The target was a YlxR domain-containing protein from Desulfobulbales.

Target sequence: MEPIRTCVACGRKGEKSALQRFVWGEDSPIRDTDGCAPGRGAYCCRDERCLERFAGQRKKWKRVFRL

Starting nanobody, numbered sequentially along the chain: EVQLQASGGGLVQAGGSLRLSCAASGRIGRILISAWFRQAPGKEREFVTAINWRDGSTSYTDSVKGRFTISRDNAKNTVYLEMNSLKPEDTAVYYCATLVIEPGPYGGQPELNNYWGQGTQVTVSS

The two are predicted to dock like this:
Amino acid sequence: MEPIRTCVACGRKGEKSALQRFVWGEDSPIRDTDGCAPGRGAYCCRDERCLERFAGQRKKWKRVFRL
Amino acid sequence: EVQLQASGGGLVQAGGSLRLSCAASGRIGRILISAWFRQAPGKEREFVTAINWRDGSTSYTDSVKGRFTISRDNAKNTVYLEMNSLKPEDTAVYYCATLVIEPGPYGGQPELNNYWGQGTQVTVSS
Repeated sequence: MEPIRTCVACGRKGEKSALQRFVWGEDSPIRDTDGCAPGRGAYCCRDERCLERFAGQRKKWKRVFRL
Repeated sequence: EVQLQASGGGLVQAGGSLRLSCAASGRIGRILISAWFRQAPGKEREFVTAINWRDGSTSYTDSVKGRFTISRDNAKNTVYLEMNSLKPEDTAVYYCATLVIEPGPYGGQPELNNYWGQGTQVTVSS
């Protein structure tokens, strides 16, 4: 059974594979295509509204990634 | 694939102005955020400014507020950085970066990807 994760944009829960995973790069979130990148992951629905909200909320990135 | 080309750098005296451009080309999805970063010799890359393409809202690091202006041209997929009242401490390589929504593989669900340009040198002499 896959772990459950929460979309950082809308708060919905889903299986890890149903969401898009991001890790912190040097200056911005970076998509973790393979799900293997080390570090704290943030997850977002594969939905344009959620992705747009996540991308536009730079201030929240520090909280999401514990920077 | 998206390619970013930054240009407009050069040598200018303190107090002068420059305008940088960052043009996106290739198979461009929908651009959401464009930003400028800079890296001075011997220092880590730092955030300078960003613009949200949907609503035009901007953010600036404190040291450039009132002197730098970011803007975009939706028709040309280009973002600009107008730099005024330049100081020697603004000397750096300036990089543009862009967050884009693209279709996933085989026309799948949307994905958010980031792309970087190679940078353009800005040198401000005293």

All structures and binding effects here are model predictions, and experiments might show otherwise.

## Variant 1: I33W/Q109D/L112Y

The edits replaced the binder's Ile33 in CDR1 and Gln109 and Leu112 in CDR3. The starting design, serving as the incumbent, had no reliable placement on the target, so their contacts were unknown. Engineered into it, the edits were predicted to loosen binding. The variant could not be placed reliably either, leaving the loss unexplained.

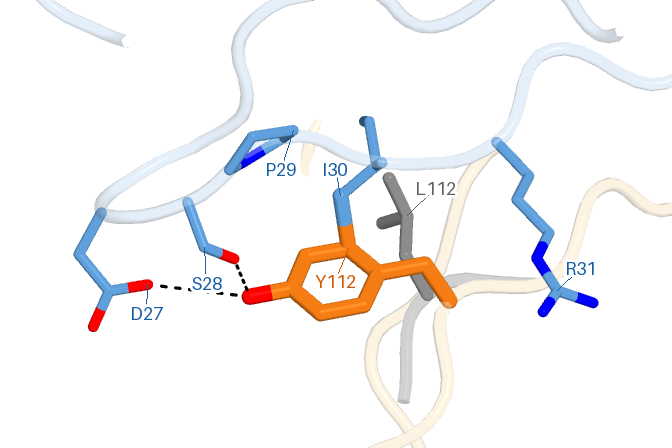
L112Y overlaid near target Asp27 to Arg31, with the old side chain gray, the new one orange and target residues blue. Each close-up shows one of several predicted models, with close polar atoms joined by dashes; a bond that most other predictions lack is treated as absent in the text.

## Variant 2: Q109L

Gln109, still without assignable contacts, became a hydrophobic leucine. The modelled interaction with the target was essentially unaffected. The binding mode remained uncertain, and the starting design stayed the incumbent.

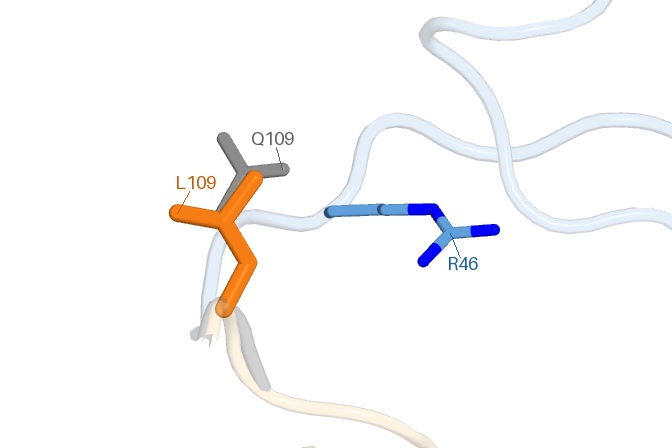
Q109L with target Arg46.

## Variant 3: L99Y

Leu99 in CDR3, whose partners were also unknown, became tyrosine. Our model suggested that L99Y enhanced recognition of the target. A well-defined complex appeared, with Tyr99 hydrogen-bonding to the target's Ser28 and Pro29 backbone and packing against its Trp61. A ring tipped with a hydroxyl can do both jobs, which probably helped settle the binder. L99Y was carried forward.

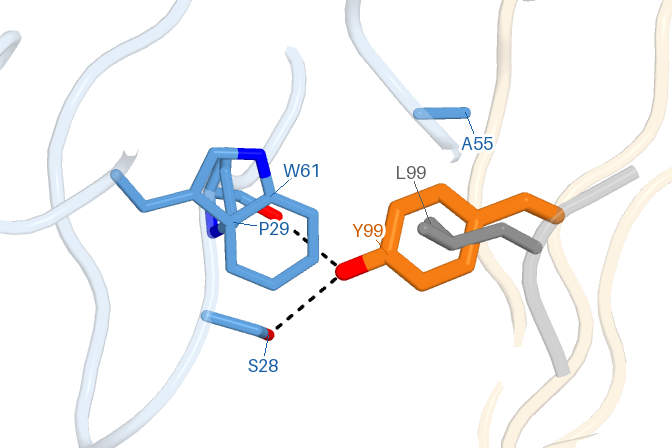
L99Y with target Ser28, Pro29, Ala55 and Trp61.

## Variant 4: Y99R

Arginine replaced Tyr99, the partner of the target's Ser28, Pro29 and Trp61. Against the incumbent, the variant was predicted to bind far more weakly. The complex was no longer well defined. Arginine can donate hydrogen bonds, but its flexible, charged side chain was probably a poor substitute for a neutral ring.

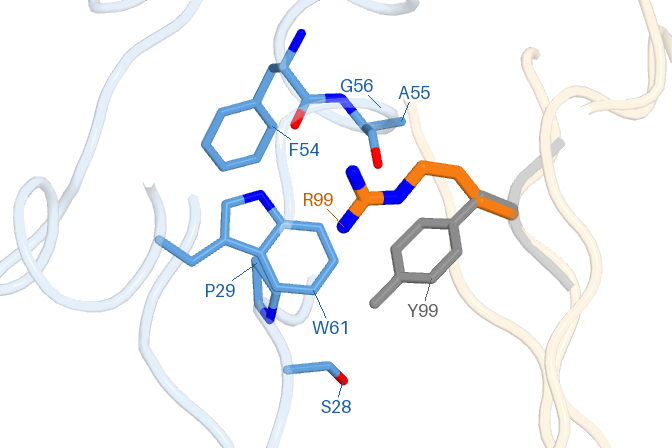
Y99R overlaid near target Ser28, Pro29 and Trp61.

## Variant 5: E111Q

Glu111 in CDR3 formed salt bridges with the target's Arg31 and Arg46 and also packed against the former. Introduced into the incumbent, E111Q sharply loosened predicted binding. No dependable binding mode remained. Glutamine has nearly the shape of glutamate without the charge, so the negative charge was probably what mattered.

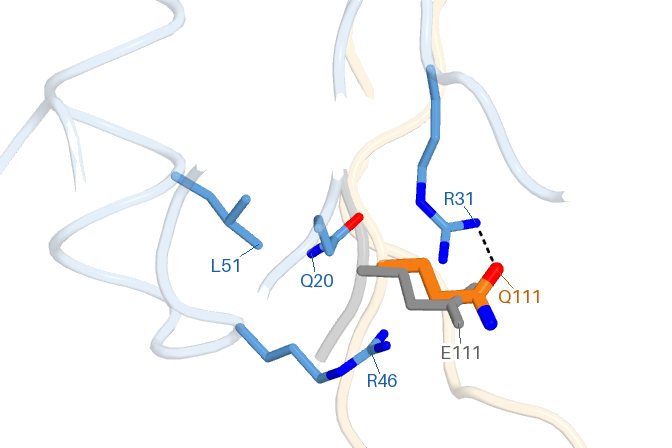
E111Q with target Gln20, Arg31, Arg46 and Leu51.

## Variant 6: L112T

Threonine replaced Leu112, which nestled against the target's Phe22, Leu51 and Ala55 while making a backbone hydrogen bond to its Gln20. The computed interaction suffered greatly, and the binder's placement became uncertain. Shorter and more polar, threonine probably left this hydrophobic patch poorly covered.

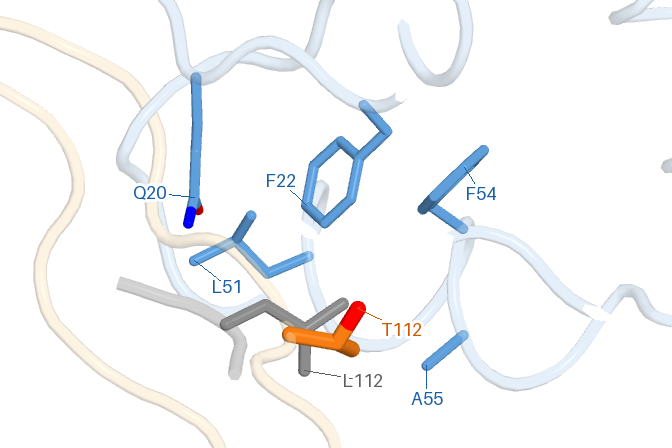
L112T overlaid near target Phe22, Leu51 and Ala55.

## Variant 7: P110D

Pro110 in CDR3, which rested on the target's Glu48, became aspartate. Our model suggested that P110D left recognition about the same. The binder sat differently, however, with Asp110 only grazing the target's Ile30 and Arg31. The tie therefore did not show that aspartate suited the original site, and the edit was not kept.

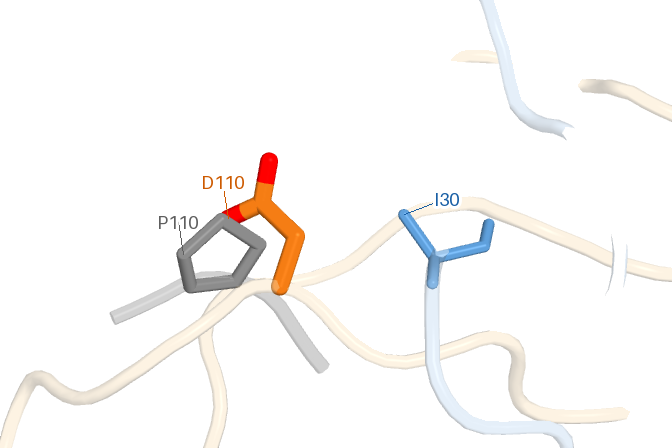
P110D overlaid near target Ile30.

## Variant 8: A35Y

Ala35 in CDR1, which had no consistent contact with the target, became tyrosine. Compared with the incumbent, this variant was expected to bind far more tightly. Tyr35 hydrogen-bonded to the backbone of the target's Ala55 and packed against its Arg58 and Trp61. The larger side chain apparently reached helical surface that alanine could not, adding contacts where there had been none to lose. A35Y joined L99Y in the incumbent.

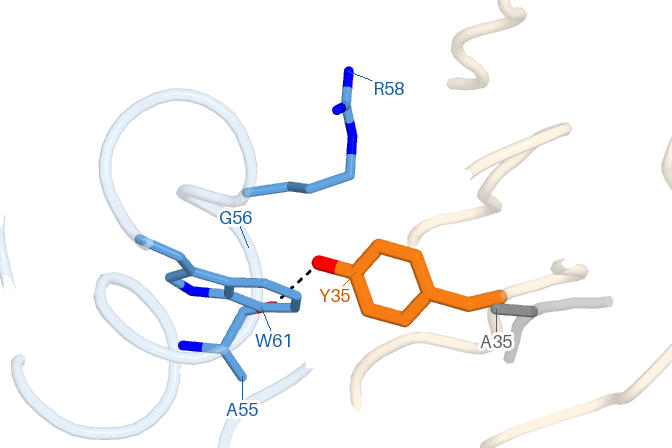
A35Y with target Ala55, Gly56, Arg58 and Trp61.

## Variant 9: I31P/I33Y/Y99L

In CDR1, Ile31 made no lasting contact and Ile33 touched the target's Ala55. Tyr99 now also leaned on that alanine, while keeping its hydrogen bonds to the target's Ser28 and Pro29. Built into the incumbent, the three edits loosened predicted binding.

Pro31 remained out of contact, Tyr33 spread over the target's Glu52, Ala55 and Gly56, and Leu99 packed against its Ala55 and Trp61 without hydrogen bonds. Elsewhere, the binder's Asn52 gained a hydrogen bond to target Glu52, while its Asn114 lost one to the backbone of target Arg31. Losing Tyr99's hydroxyl was a plausible cost, but the edits could not be separated.

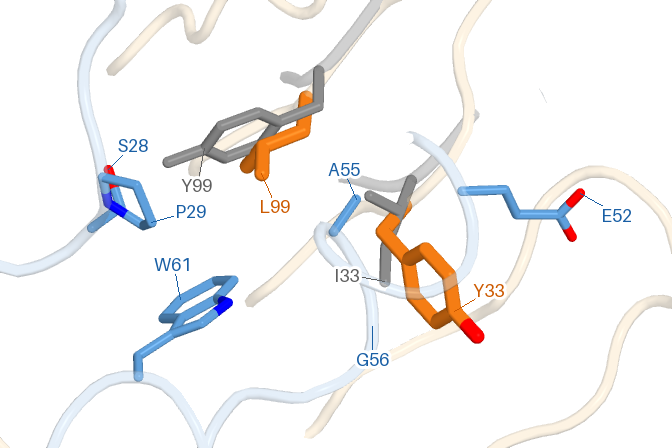
Y99L and I33Y with target Ser28, Pro29, Glu52, Ala55 and Trp61.

## Variant 10: I101N

Ile101 in CDR3 lay against the target's Glu48 and Leu51. With asparagine there, the predicted interaction suffered badly, and the model could no longer position the binder with confidence. A polar amide was probably a poor cover for the target's leucine and the carbon portion of its glutamate.

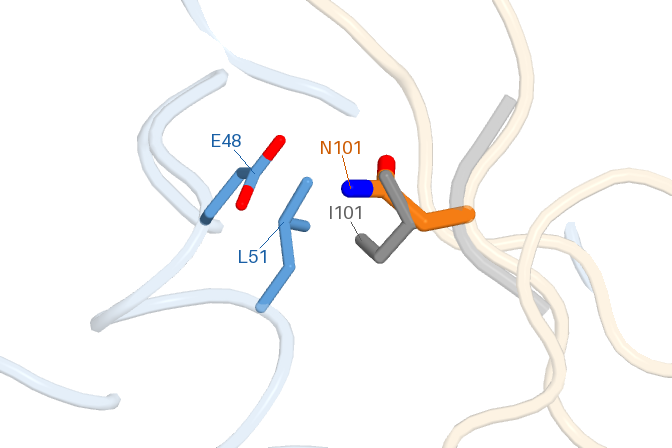
I101N overlaid near target Glu48 and Leu51.

## Variant 11: L112I

Leu112, seated on the target's Phe22, Leu51 and Ala55, became its isomer isoleucine. Our model suggested that L112I strongly hindered recognition, and it found no reliable complex. Hydrophobicity alone was evidently not enough. Like threonine, isoleucine branches next to the backbone, which may have spoiled the fit or strained the loop.

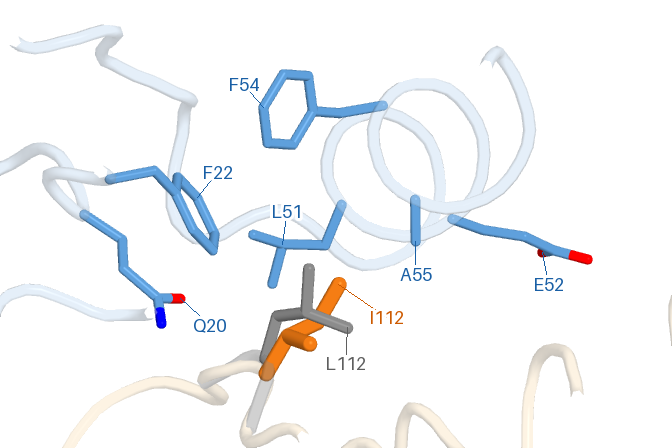
L112I with target Gln20, Phe22, Leu51 and Ala55.

## Variant 12: Y99W/I101K/L112F

Three CDR3 residues changed: Tyr99, bonded to the target's Ser28 and Pro29; Ile101, on its Glu48 and Leu51; and Leu112, on its hydrophobic patch around Phe22. Next to the incumbent, the variant was computed to bind much more weakly. Its placement was unresolved. Removing a hydroxyl, putting charge on a packing surface or enlarging the leucine could each have contributed.

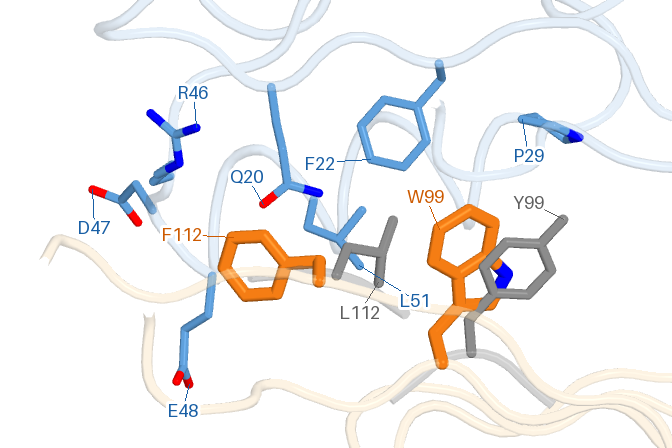
L112F and Y99W with target Phe22, Pro29, Glu48 and Leu51.

## Variant 13: L32V/I33H/P110Y

In CDR1, Leu32 touched the target's Glu52 and Ile33 its Ala55, while Pro110 in CDR3 lay along its Arg46, Asp47 and Glu48. Engineered into the incumbent, these edits were predicted to tighten binding.

Val32 stayed against target Glu52, and His33 hydrogen-bonded to that residue's backbone while packing on target Ala55 and Gly56. Tyr110 packed on target Glu48 and made a backbone-to-backbone hydrogen bond with target Arg46. Unlike proline, tyrosine has a backbone NH to donate. The binder's Ile101 also reached target Glu52, while Glu111 lost its salt bridge to target Arg46. The new hydrogen bonds may have outweighed that loss, though no single edit could be credited. All three were carried forward.

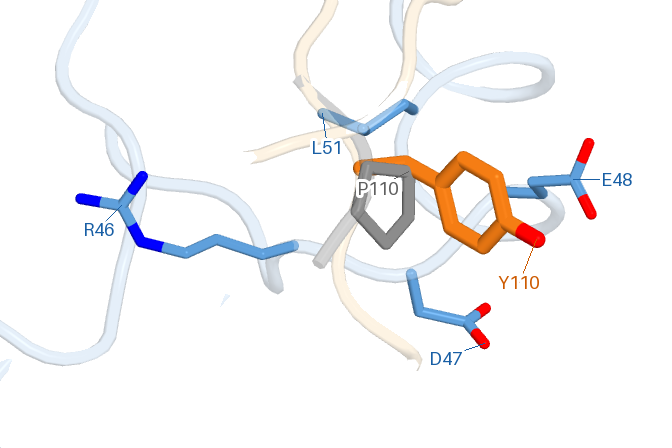
P110Y with target Arg46, Asp47, Glu48 and Leu51.

## Variant 14: E111D/L112W/N114V

Glu111 was paired with the target's Arg31, and Leu112 held its Gln20 and hydrophobic patch. Asn114, also in CDR3, packed on target Ile30 and hydrogen-bonded to the backbone of target Arg31. With all three replaced, the modelled interaction suffered.

Asp111 kept the salt bridge. Trp112 packed on the target's Phe22, Pro29, Leu51 and Phe54 but lacked the bond to its Gln20, and Val114 merely brushed its Ser28 and Pro29. The binder's Phe37, Arg45 and Tyr99 lost interactions with target Asp27, Glu26 and Pro29, respectively, and its Arg54 approached the like-charged target Arg49. Such scattered losses suggested that the edits together had shifted the interface.

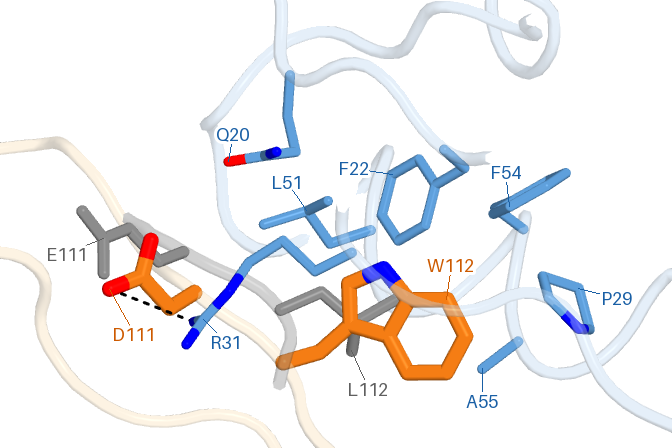
L112W and E111D with target Phe22, Pro29, Arg31, Leu51 and Phe54.

## Variant 15: L112D

Aspartate replaced Leu112 against the target's Phe22, Leu51 and Ala55. Our model suggested that L112D severely hindered recognition. No credible binding mode emerged, probably because a short carboxylate is costly to strip of water and gains little from nonpolar neighbors.

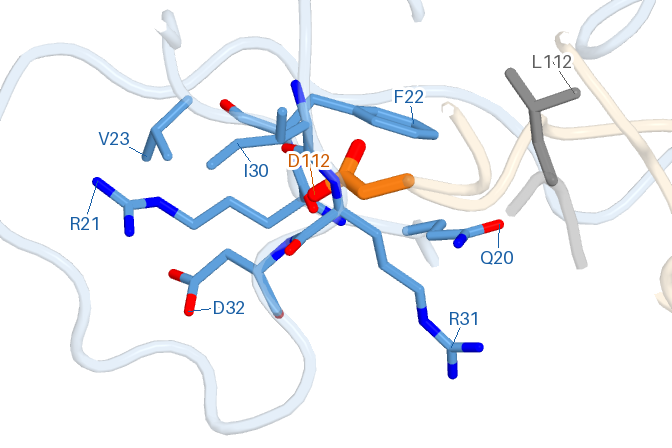
L112D overlaid near target Gln20, Phe22, Ile30 and Arg31.

## Variant 16: I101L/L112E/N113D

These CDR3 edits replaced Ile101, against the target's Glu48 and Glu52; Leu112, on its hydrophobic patch; and Asn113, hydrogen-bonded to its Arg31. Relative to the incumbent, the variant was predicted to bind far more weakly, and it could not be placed with confidence. Charge at position 112 was a likely cause, given the aspartate result, but the other two edits were never tested alone.

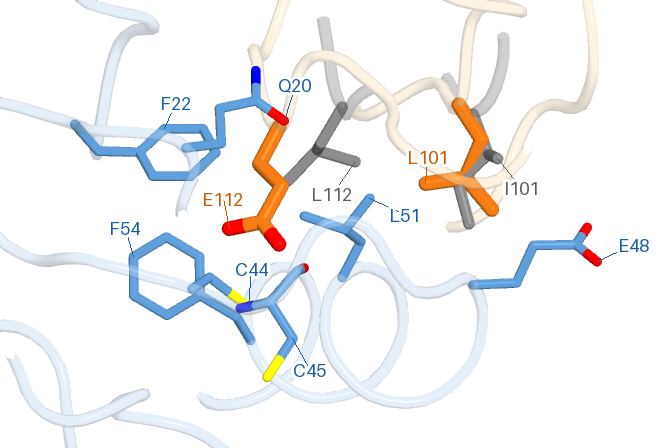
L112E and I101L overlaid near target Phe22, Glu48, Leu51 and Phe54.

## The resulting design

The best design was variant 13, carrying L32V/I33H/A35Y/L99Y/P110Y. It had a confidently modelled interface and far better predicted binding than the start.

Final sequence: EVQLQASGGGLVQAGGSLRLSCAASGRIGRIVHSYWFRQAPGKEREFVTAINWRDGSTSYTDSVKGRFTISRDNAKNTVYLEMNSLKPEDTAVYYCATYVIEPGPYGGQYELNNYWGQGTQVTVSS

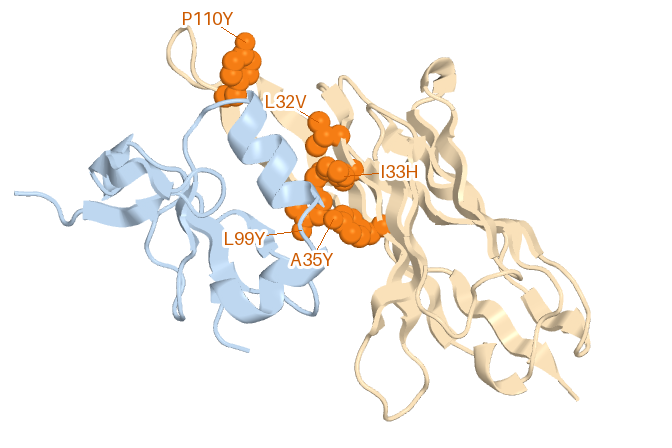
The final complex, with the target pale blue, the binder pale orange and side chains that differ from the start as orange spheres.

## What the target wanted

The predictions favored tyrosines at binder positions 35 and 99, each combining a hydrogen bond to target backbone with packing on the target's Trp61. They favored leucine at 112 against the target's Phe22, Leu51 and Ala55, a hydrophobic side chain such as isoleucine at 101, and a negative charge at 111 facing the target's Arg31. Val32, His33 and Tyr110 were favored as a group.

Other binder residues contributed contacts whose value was never isolated. Asn113 and Asn114 hydrogen-bonded to the target's Arg31, Arg30 and Arg54 formed salt bridges with its Glu52, and the framework's Arg45 paired with its Glu26.

The predictions argued against arginine at 99, asparagine at 101, neutralizing 111, and polar, charged or beta-branched residues at 112, where every variant that replaced leucine fared worse. They favored preserving these anchors and adding side chains that could both pack against the target and hydrogen-bond to its backbone.